Mutants of a minibinder against a Campylobacter SseB domain protein

The target is the SseB protein N-terminal domain-containing protein from Campylobacter.

Target sequence: MSLKDMMEKFISKPCEVNEKALLKELKKAEFLTPVIMAVPLAKPDGGAVYEEEGSNIKFVLLEDESDKKSYFPAFTSREEMMKWRNDSEQEVLNLRLKDYAAMLASSHDKYAGVVIDAFSHSFILDITKLEAIFGKEI

Starting binder sequence: MSLDDIEYIVGGRRFRLKFDIYVVFLVRKINDDENEVYHVILKLDPDSYLIARLERDPDESTWNFHIEKVSDGDEDLDSVKADLLERVR

Co-folded model of the target and the binder:
Amino acid sequence: MSLKDMMEKFISKPCEVNEKALLKELKKAEFLTPVIMAVPLAKPDGGAVYEEEGSNIKFVLLEDESDKKSYFPAFTSREEMMKWRNDSEQEVLNLRLKDYAAMLASSHDKYAGVVIDAFSHSFILDITKLEAIFGKEI
Amino acid sequence: MSLDDIEYIVGGRRFRLKFDIYVVFLVRKINDDENEVYHVILKLDPDSYLIARLERDPDESTWNFHIEKVSDGDEDLDSVKADLLERVR
């Protein structure tokens, strides 16, 4: 059963068994996260350490118009991301759910959660739910 | 029309695209294997910093991103850079 199938099952029949199964798989899952990357990361050369200042990567967020808080869009597949933008060159990073949780914990007043597969199931994990999932790790 | 002007309906809510959370410092360490590894400092608003790792096997197209450390509040960028450089050596 895919993560997508588990999300659908929990949405259609919210119960403790379906919730526990879903949370177990959410903790293991990796998600495609859209970013803007003006210059691709260079391949390592033979030197010791390369240092660079300045912004080359920034995250794409969805800002809720009603409260001006932002959510990370997380996609379970490139197909799900393509529903947002049909752009085969869209840069992405792989994140685990706990990586989003750590970023959210750093700035509660601006960021509110994660939206998984925003253009299909639209499964929202707010910061309260993420804290419940990961406890003190965030 | 910029991407900032596009609205989306998601779960009955209206959303707008926003770009935030910048890599402000990047360090790469050469190692014996062929894995590509970068250590980065991300700036969050308000002035919070994270240290993260970007890692990719040479035959992969997508970078794996993992948070390694969240700064203690009120640290400045120079302090976070010093901590990162000590981790990387």

All structures and shifts in binding here come from prediction, not measurement.

1. Problem: Binder E7 lies near target E65, R13 bonds to target D64 and Y71, K18 forms a salt bridge with target E63, and E36 touches target P44. What do the strand changes E7D, R13Q, K18R and E36R do? Solution: Computed binding goes down, so the starting design remains the parent sequence. D7 and R18 preserve the old interactions, while Q13 and R36 lose theirs. No single loss can be blamed.

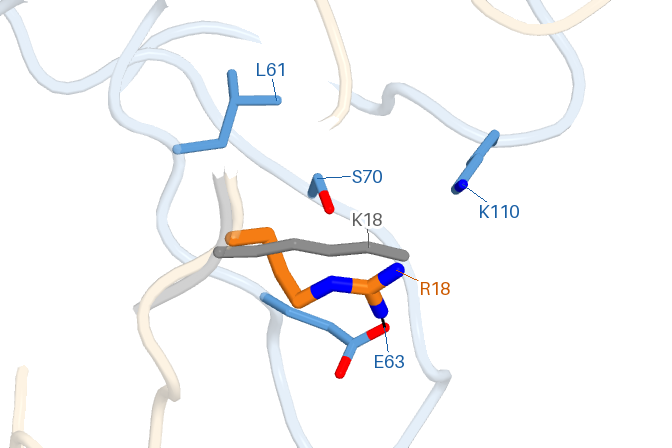
K18R with target L61, E63, S70 and K110; in close-ups the old side chain is gray, the new one orange and the target's residues blue. Each close-up shows one of several predicted models, with close polar atoms joined by dashes; a bond that most other predictions lack is treated as absent in the text.

2. Problem: In strand 3, binder R28 rests on target P44 and Y50. In strand 5, S48 hydrogen-bonds to the backbone of target S106. How does R28T with S48R fare? Solution: Computed binding goes up, and this mutant becomes the parent sequence. T28 retains the packing and backbone bond with target Y50, while R48 bonds to the backbone of target A105. Threonine's preference for strands may help, but either change could be responsible.

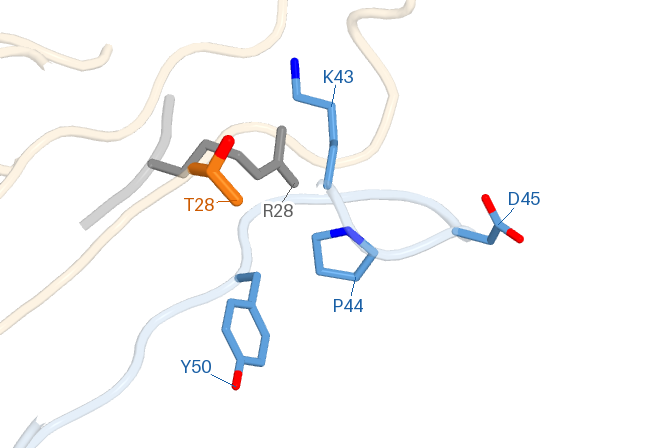
R28T with target K43, P44, D45 and Y50.

3. Problem: Binder Y8, in strand 1, touches target L62 and F119 and hydrogen-bonds to target W84. In strand 3, L26 and T28 lie against target Y50, which V27 grazes. What follows from Y8M, L26K, V27T and T28W? Solution: The mutant is dropped because computed binding goes down. K26 gains a salt bridge to target E51, but M8 loses target W84 and binder I30 leaves target residues 44–46. Methionine cannot replace tyrosine's ring and hydroxyl, which may contribute.

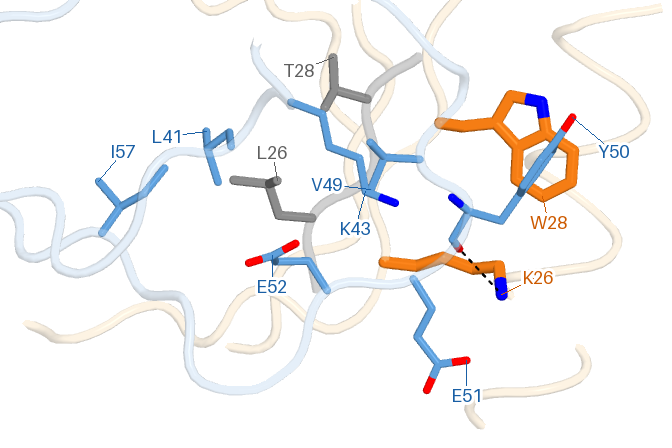
L26K and T28W with target V49, Y50, E51, E52 and nearby residues.

4. Problem: Binder L26 packs against target Y50, with V27 alongside. R48 bonds to target A105, and the loop backbone at E60 to target R78. What about L26V, V27I, R48L and E60H? Solution: Down goes computed binding, and the parent sequence stays. H60 preserves its backbone bond, but V26 and I27 only brush the target. L48 leans on target S106, and its side chain cannot hydrogen-bond. Looser contact at these sites may explain the decline.

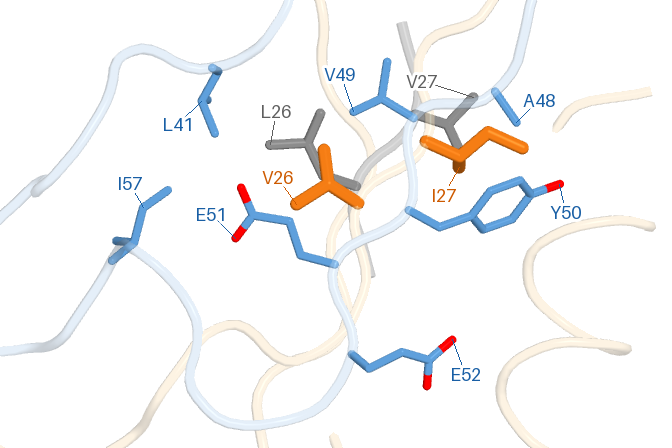
L26V and V27I with target A48, V49, Y50, E51 and nearby residues.

5. Problem: Binder V37, in strand 4, grazes target K43, and R56, in strand 5, grazes target E91. Do V37L and R56L matter? Solution: They do, as computed binding goes down, and neither is kept. Neither leucine makes steady contact. Binder I21 also leaves target F59, F72 and Y111, but the contacts give no clear cause.

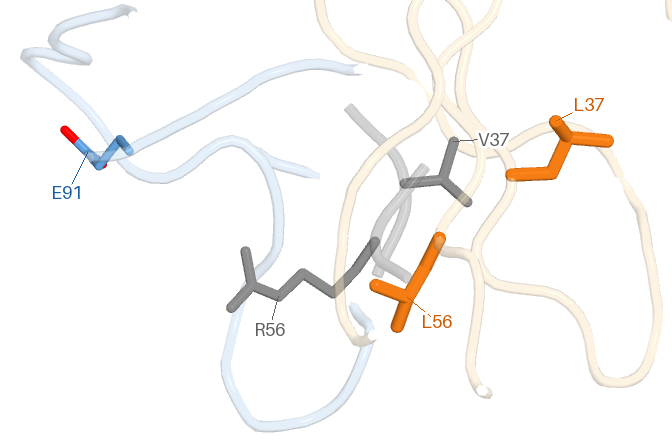
R56L and V37L with target E91.

6. Problem: In strand 3, binder F25 covers target E51 to E53, while L26 touches target Y50 and shares a backbone bond with target E52. What happens with F25N and L26Q? Solution: Computed binding holds about level, leaving the parent sequence in place. N25 makes little contact, and Q26 lies against target V49 and E51. This acidic stretch seems to tolerate polar neighbors. Binder I21 loses the same partners as in mutant 5, so that loss need not be costly.

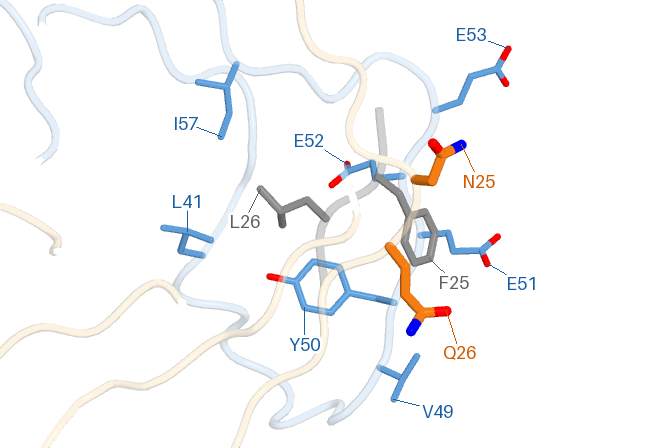
L26Q and F25N with target V49, Y50, E51, E52, E53 and nearby residues.

7. Problem: In strand 2, binder R13 and R16 form salt bridges with target D64 and E65, respectively. F65, in strand 6, touches target L93, L95 and D99, and helix residue L85 grazes target E51. What results from R13Y, R16L, F65V and L85V? Solution: Computed binding goes down sharply, and the mutant is discarded. The pose shifts, with Y13 reaching target A118, F119 and S122, and L16 pairing with the backbone of target L61 instead of E63. Both salt bridges vanish, and binder Y8 loses its bond to target W84. Slippage of the strand pairing is a plausible cause.

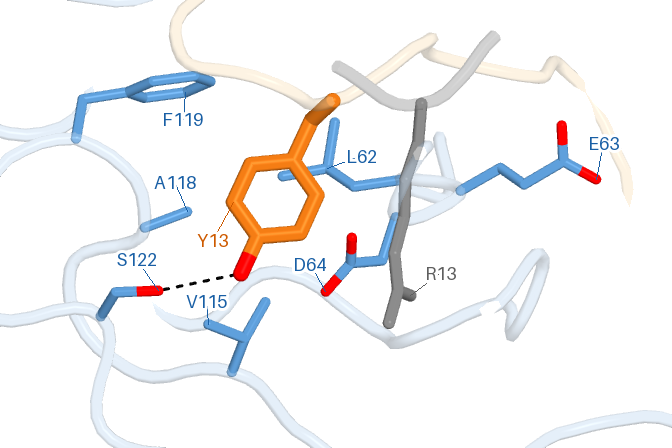
R13Y with target L62, D64, A118, F119, S122 and nearby residues, the old binder laid onto the new pose.

8. Problem: Binder F25 covers target E51 to E53, and I67, in strand 6, rests on target D99. How does F25N do alongside I67R? Solution: Computed binding goes down, so the parent sequence stands. N25 makes no steady contact. R67 forms a salt bridge with target D99 but approaches the positive target K98. Since mutant 6 tolerates F25N, albeit with L26Q, suspicion falls on I67R and its charge repulsion.

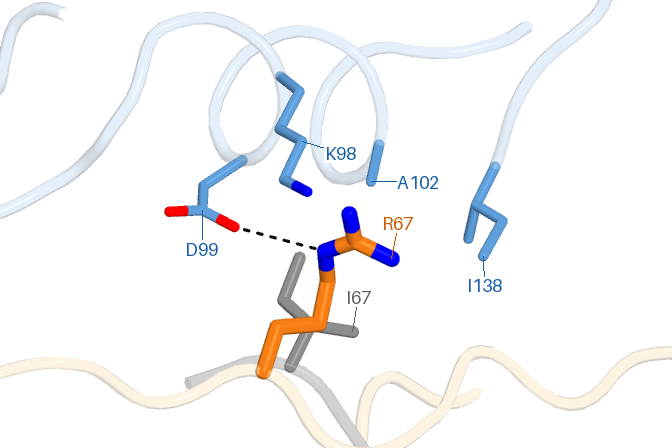
I67R with target K98, D99, A102 and I138.

9. Problem: Binder E7 sits near target E65, Y8 bonds to target W84, F25 covers target E51 to E53, and loop residue D45 skims target A105 to S107. What do E7T, Y8H, F25L and D45G bring? Solution: With computed binding going down, none is retained. The pose shifts. T7 replaces repulsion with a hydrogen bond to target E65, but H8 loses the bond to target W84, L25 covers less and G45 lacks steady contact. These losses may outweigh the gain.

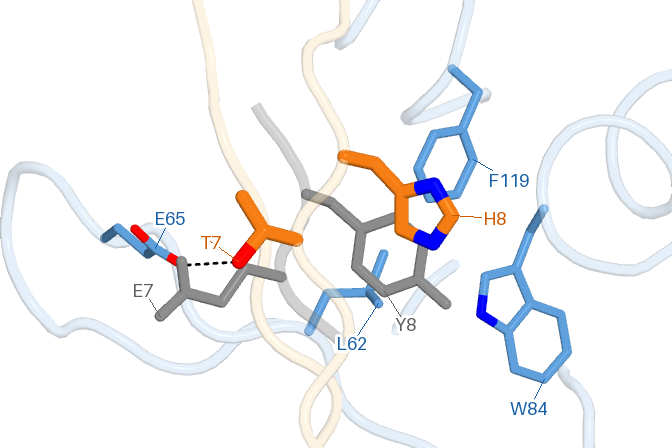
Y8H and E7T with target L62, E65, W84 and F119.

10. Problem: In strand 2, binder R16 forms a salt bridge with target E65, and L17 packs against target W84. What is the effect of R16Q and L17A? Solution: Computed binding goes down and the pose shifts, so the parent sequence is kept. Q16 retains only its backbone bond to target E63, and A17 scarcely reaches target W84. Charge and nonpolar bulk probably help seat this strand, though their shares cannot be separated.

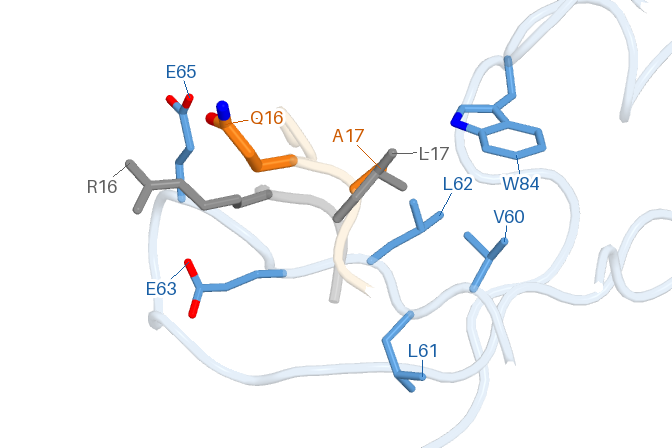
R16Q and L17A with target E63, E65, W84 and nearby residues.

11. Problem: Binder R14 pairs with the backbone of target E65, and loop residue F19 touches target I36, K58 and V60. F25 covers target E51 to E53, while T62, in strand 6, meets target V92 and N94. How do R14L, F19E, F25A and T62W perform? Solution: This mutant is set aside, as computed binding goes down. L14 keeps the pairing, A25 loses most contact, and W62 adds target L32. E19 trades its packing for a salt bridge to target K58, probably a poor exchange beside nonpolar residues.

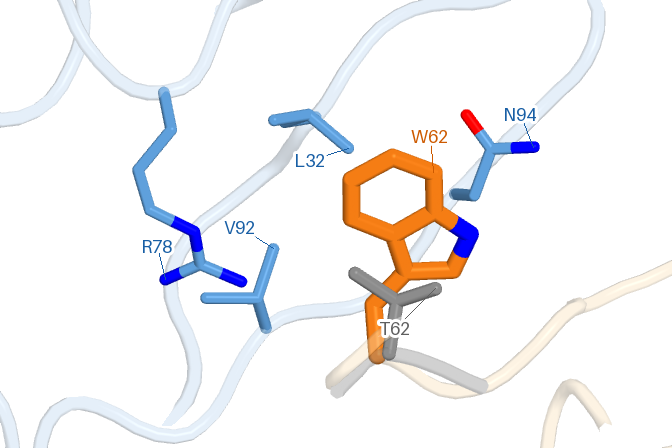
T62W with target L32, R78, V92 and N94.

12. Problem: Binder R13 bonds to target D64 and Y71. Along strand 3, T28 pairs with target Y50, the K29 backbone bonds to target K43, and N31 grazes target G46. What comes of R13A, T28Y, K29Q and N31Y? Solution: Computed binding is essentially unchanged, and so the parent sequence stays. In a shifted pose, A13 makes no steady contact, while Y28 meets target V49, Q29 meets target L41 and Y50, and Y31 meets target K43. Either R13 is dispensable or the new packing compensates.

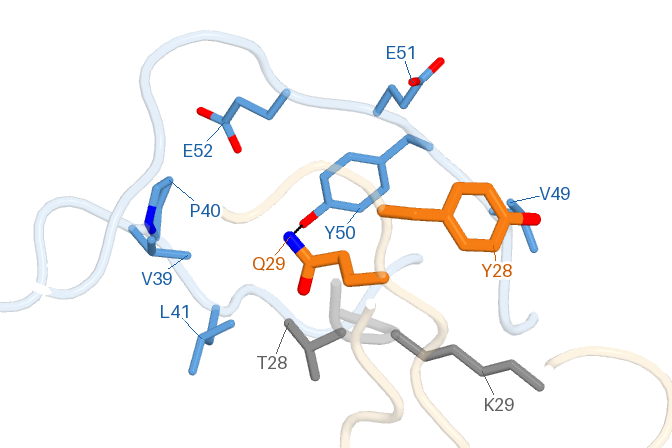
T28Y and K29Q with target L41, V49, Y50 and nearby residues, the old binder laid onto the new pose.

13. Problem: In strand 4, binder N35 and E36 lie by target K43, and L44 touches target M103. D45 skims target A105 to S107. What about N35R, E36L, L44I and D45Y? Solution: Computed binding stays much the same, and nothing is carried forward. I44 still meets target M103, as a similar side chain might, and Y45 spreads over target D109, K110 and Y111. R35 and L36 lack steady contact, so gains and losses may cancel.

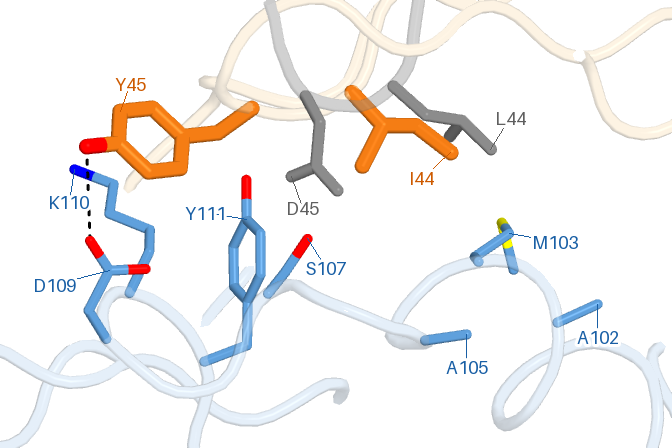
D45Y and L44I with target M103, S107, D109, K110, Y111 and nearby residues.

14. Problem: Binder F15, in strand 2, lies on target L62 to D64 and Y71. Y38, in strand 4, contacts target L41 to K43, D45 skims target A105 to S107, and T62 meets target V92 and N94. What follows from F15M, Y38L, D45E and T62L? Solution: Computed binding goes up, making this the new parent sequence. M15 and L62 keep the old packing partners, and L38 moves to target V39. E45 forms a salt bridge with target K110 and a backbone bond to target S107. Glutamate's longer reach may help, though no change is tested alone.

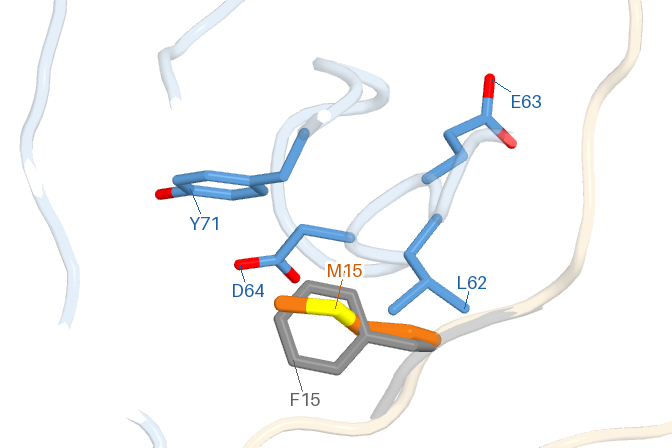
F15M with target L62, E63, D64 and Y71.

15. Problem: Binder E7 is near target E65, V24 pairs with the backbone of target E53, E45 engages target K110, and I67 rests on target D99. How do E7R, V24H, E45N and I67L fare? Solution: Computed binding goes down, and the parent sequence is retained. R7 and binder R14 gain salt bridges to target E65 as binder R16 loses its own. H24, N45 and L67 make only glancing contact. Losing the attraction to target K110 may be part of the cost.

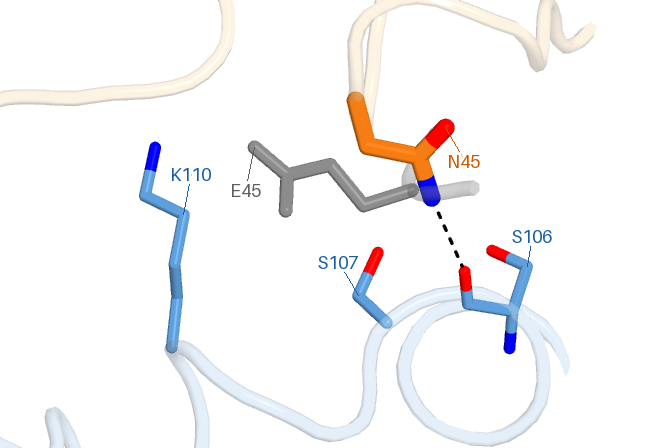
E45N with target S106, S107 and K110.

16. Problem: Binder L3, in the first loop, touches target R85, and M15 lies on target L62 to D64 and Y71. T28 now meets target P40 and V49, and L44 touches target M103. What do L3A, M15F, T28R and L44V do? Solution: The changes are rejected because computed binding goes down. R28 adds contacts with target V39 and A42, but F15 loses target E63 and Y71. A3 and V44 appear too short to hold their partners, which may contribute.

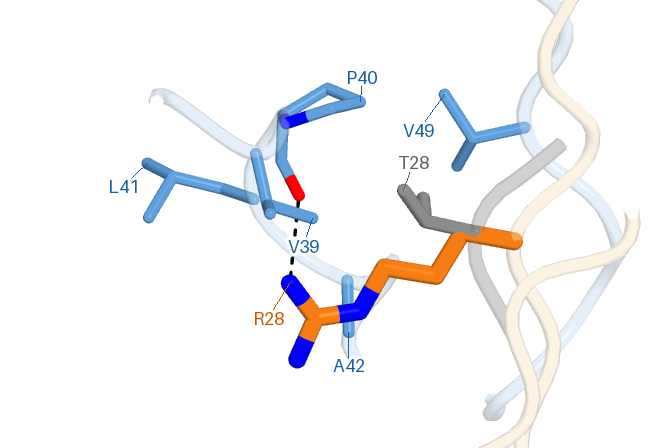
T28R with target V39, P40, L41, A42 and V49.

17. Problem: Binder L17 packs against target W84, loop residue V23 pairs with target I57, L44 touches target M103, and N64, in strand 6, hydrogen-bonds to target N94. What results from L17N, V23Y, L44E and N64L? Solution: Computed binding goes down, and the parent sequence stands. N17 bonds to target W84, and E44 turns to target K110 and Y111. However, Y23 and binder I21 lose their backbone bonds, and L64 merely touches target N94. The new polar contacts probably fail to repay the broken pairing.

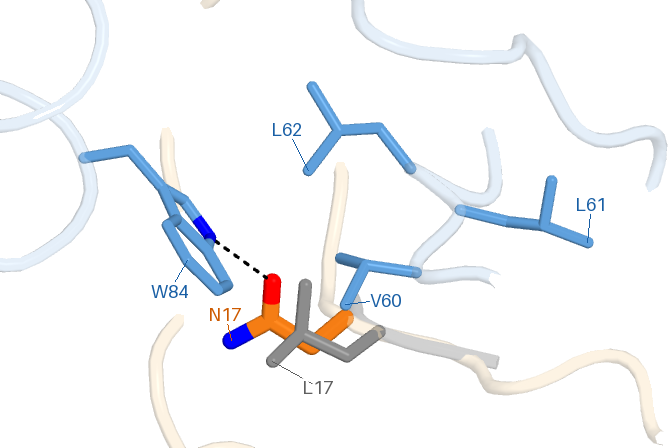
L17N with target V60, L61, L62 and W84.

Mutant 14 has the best predicted binding overall, and its interface is modelled with confidence. It carries R28T and S48R from mutant 2, plus F15M, Y38L, D45E and T62L.

Final binder sequence: MSLDDIEYIVGGRRMRLKFDIYVVFLVTKINDDENEVLHVILKLEPDRYLIARLERDPDESLWNFHIEKVSDGDEDLDSVKADLLERVR

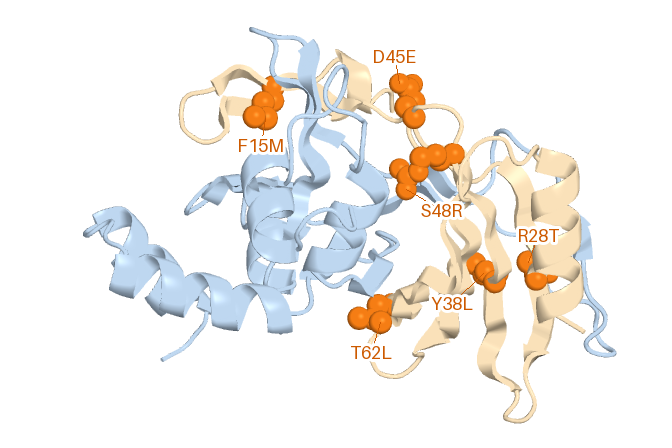
The final complex, with the target pale blue, the binder pale orange and side chains that differ from the start as orange spheres.

The predictions favor a binder that pairs backbone to backbone with the target. Binder residues 14–28 follow target residues 49–65, and binder W63 and F65 pair with target V92 and N94. Because changes come in groups, the side-chain preferences are inferences.

Around target W84 and F119, the predictions favor tyrosine at binder position 8 and leucine at 17. Nonpolar side chains also suit binder position 19 against target I36 and V60, 44 against target M103, and 65 against target L93 and L95. Charges appear useful at binder R16, facing target E65, and binder E45, facing target K110. The best design also has binder M15 by target Y71, a compact T28, and R48 reaching the backbone of target A105. Binder positions 25 and 26 can accept polar residues.

The predictions argue against disturbing the backbone pairing, shrinking the nonpolar anchors, trading their packing for a salt bridge, or placing a positive charge beside target K98.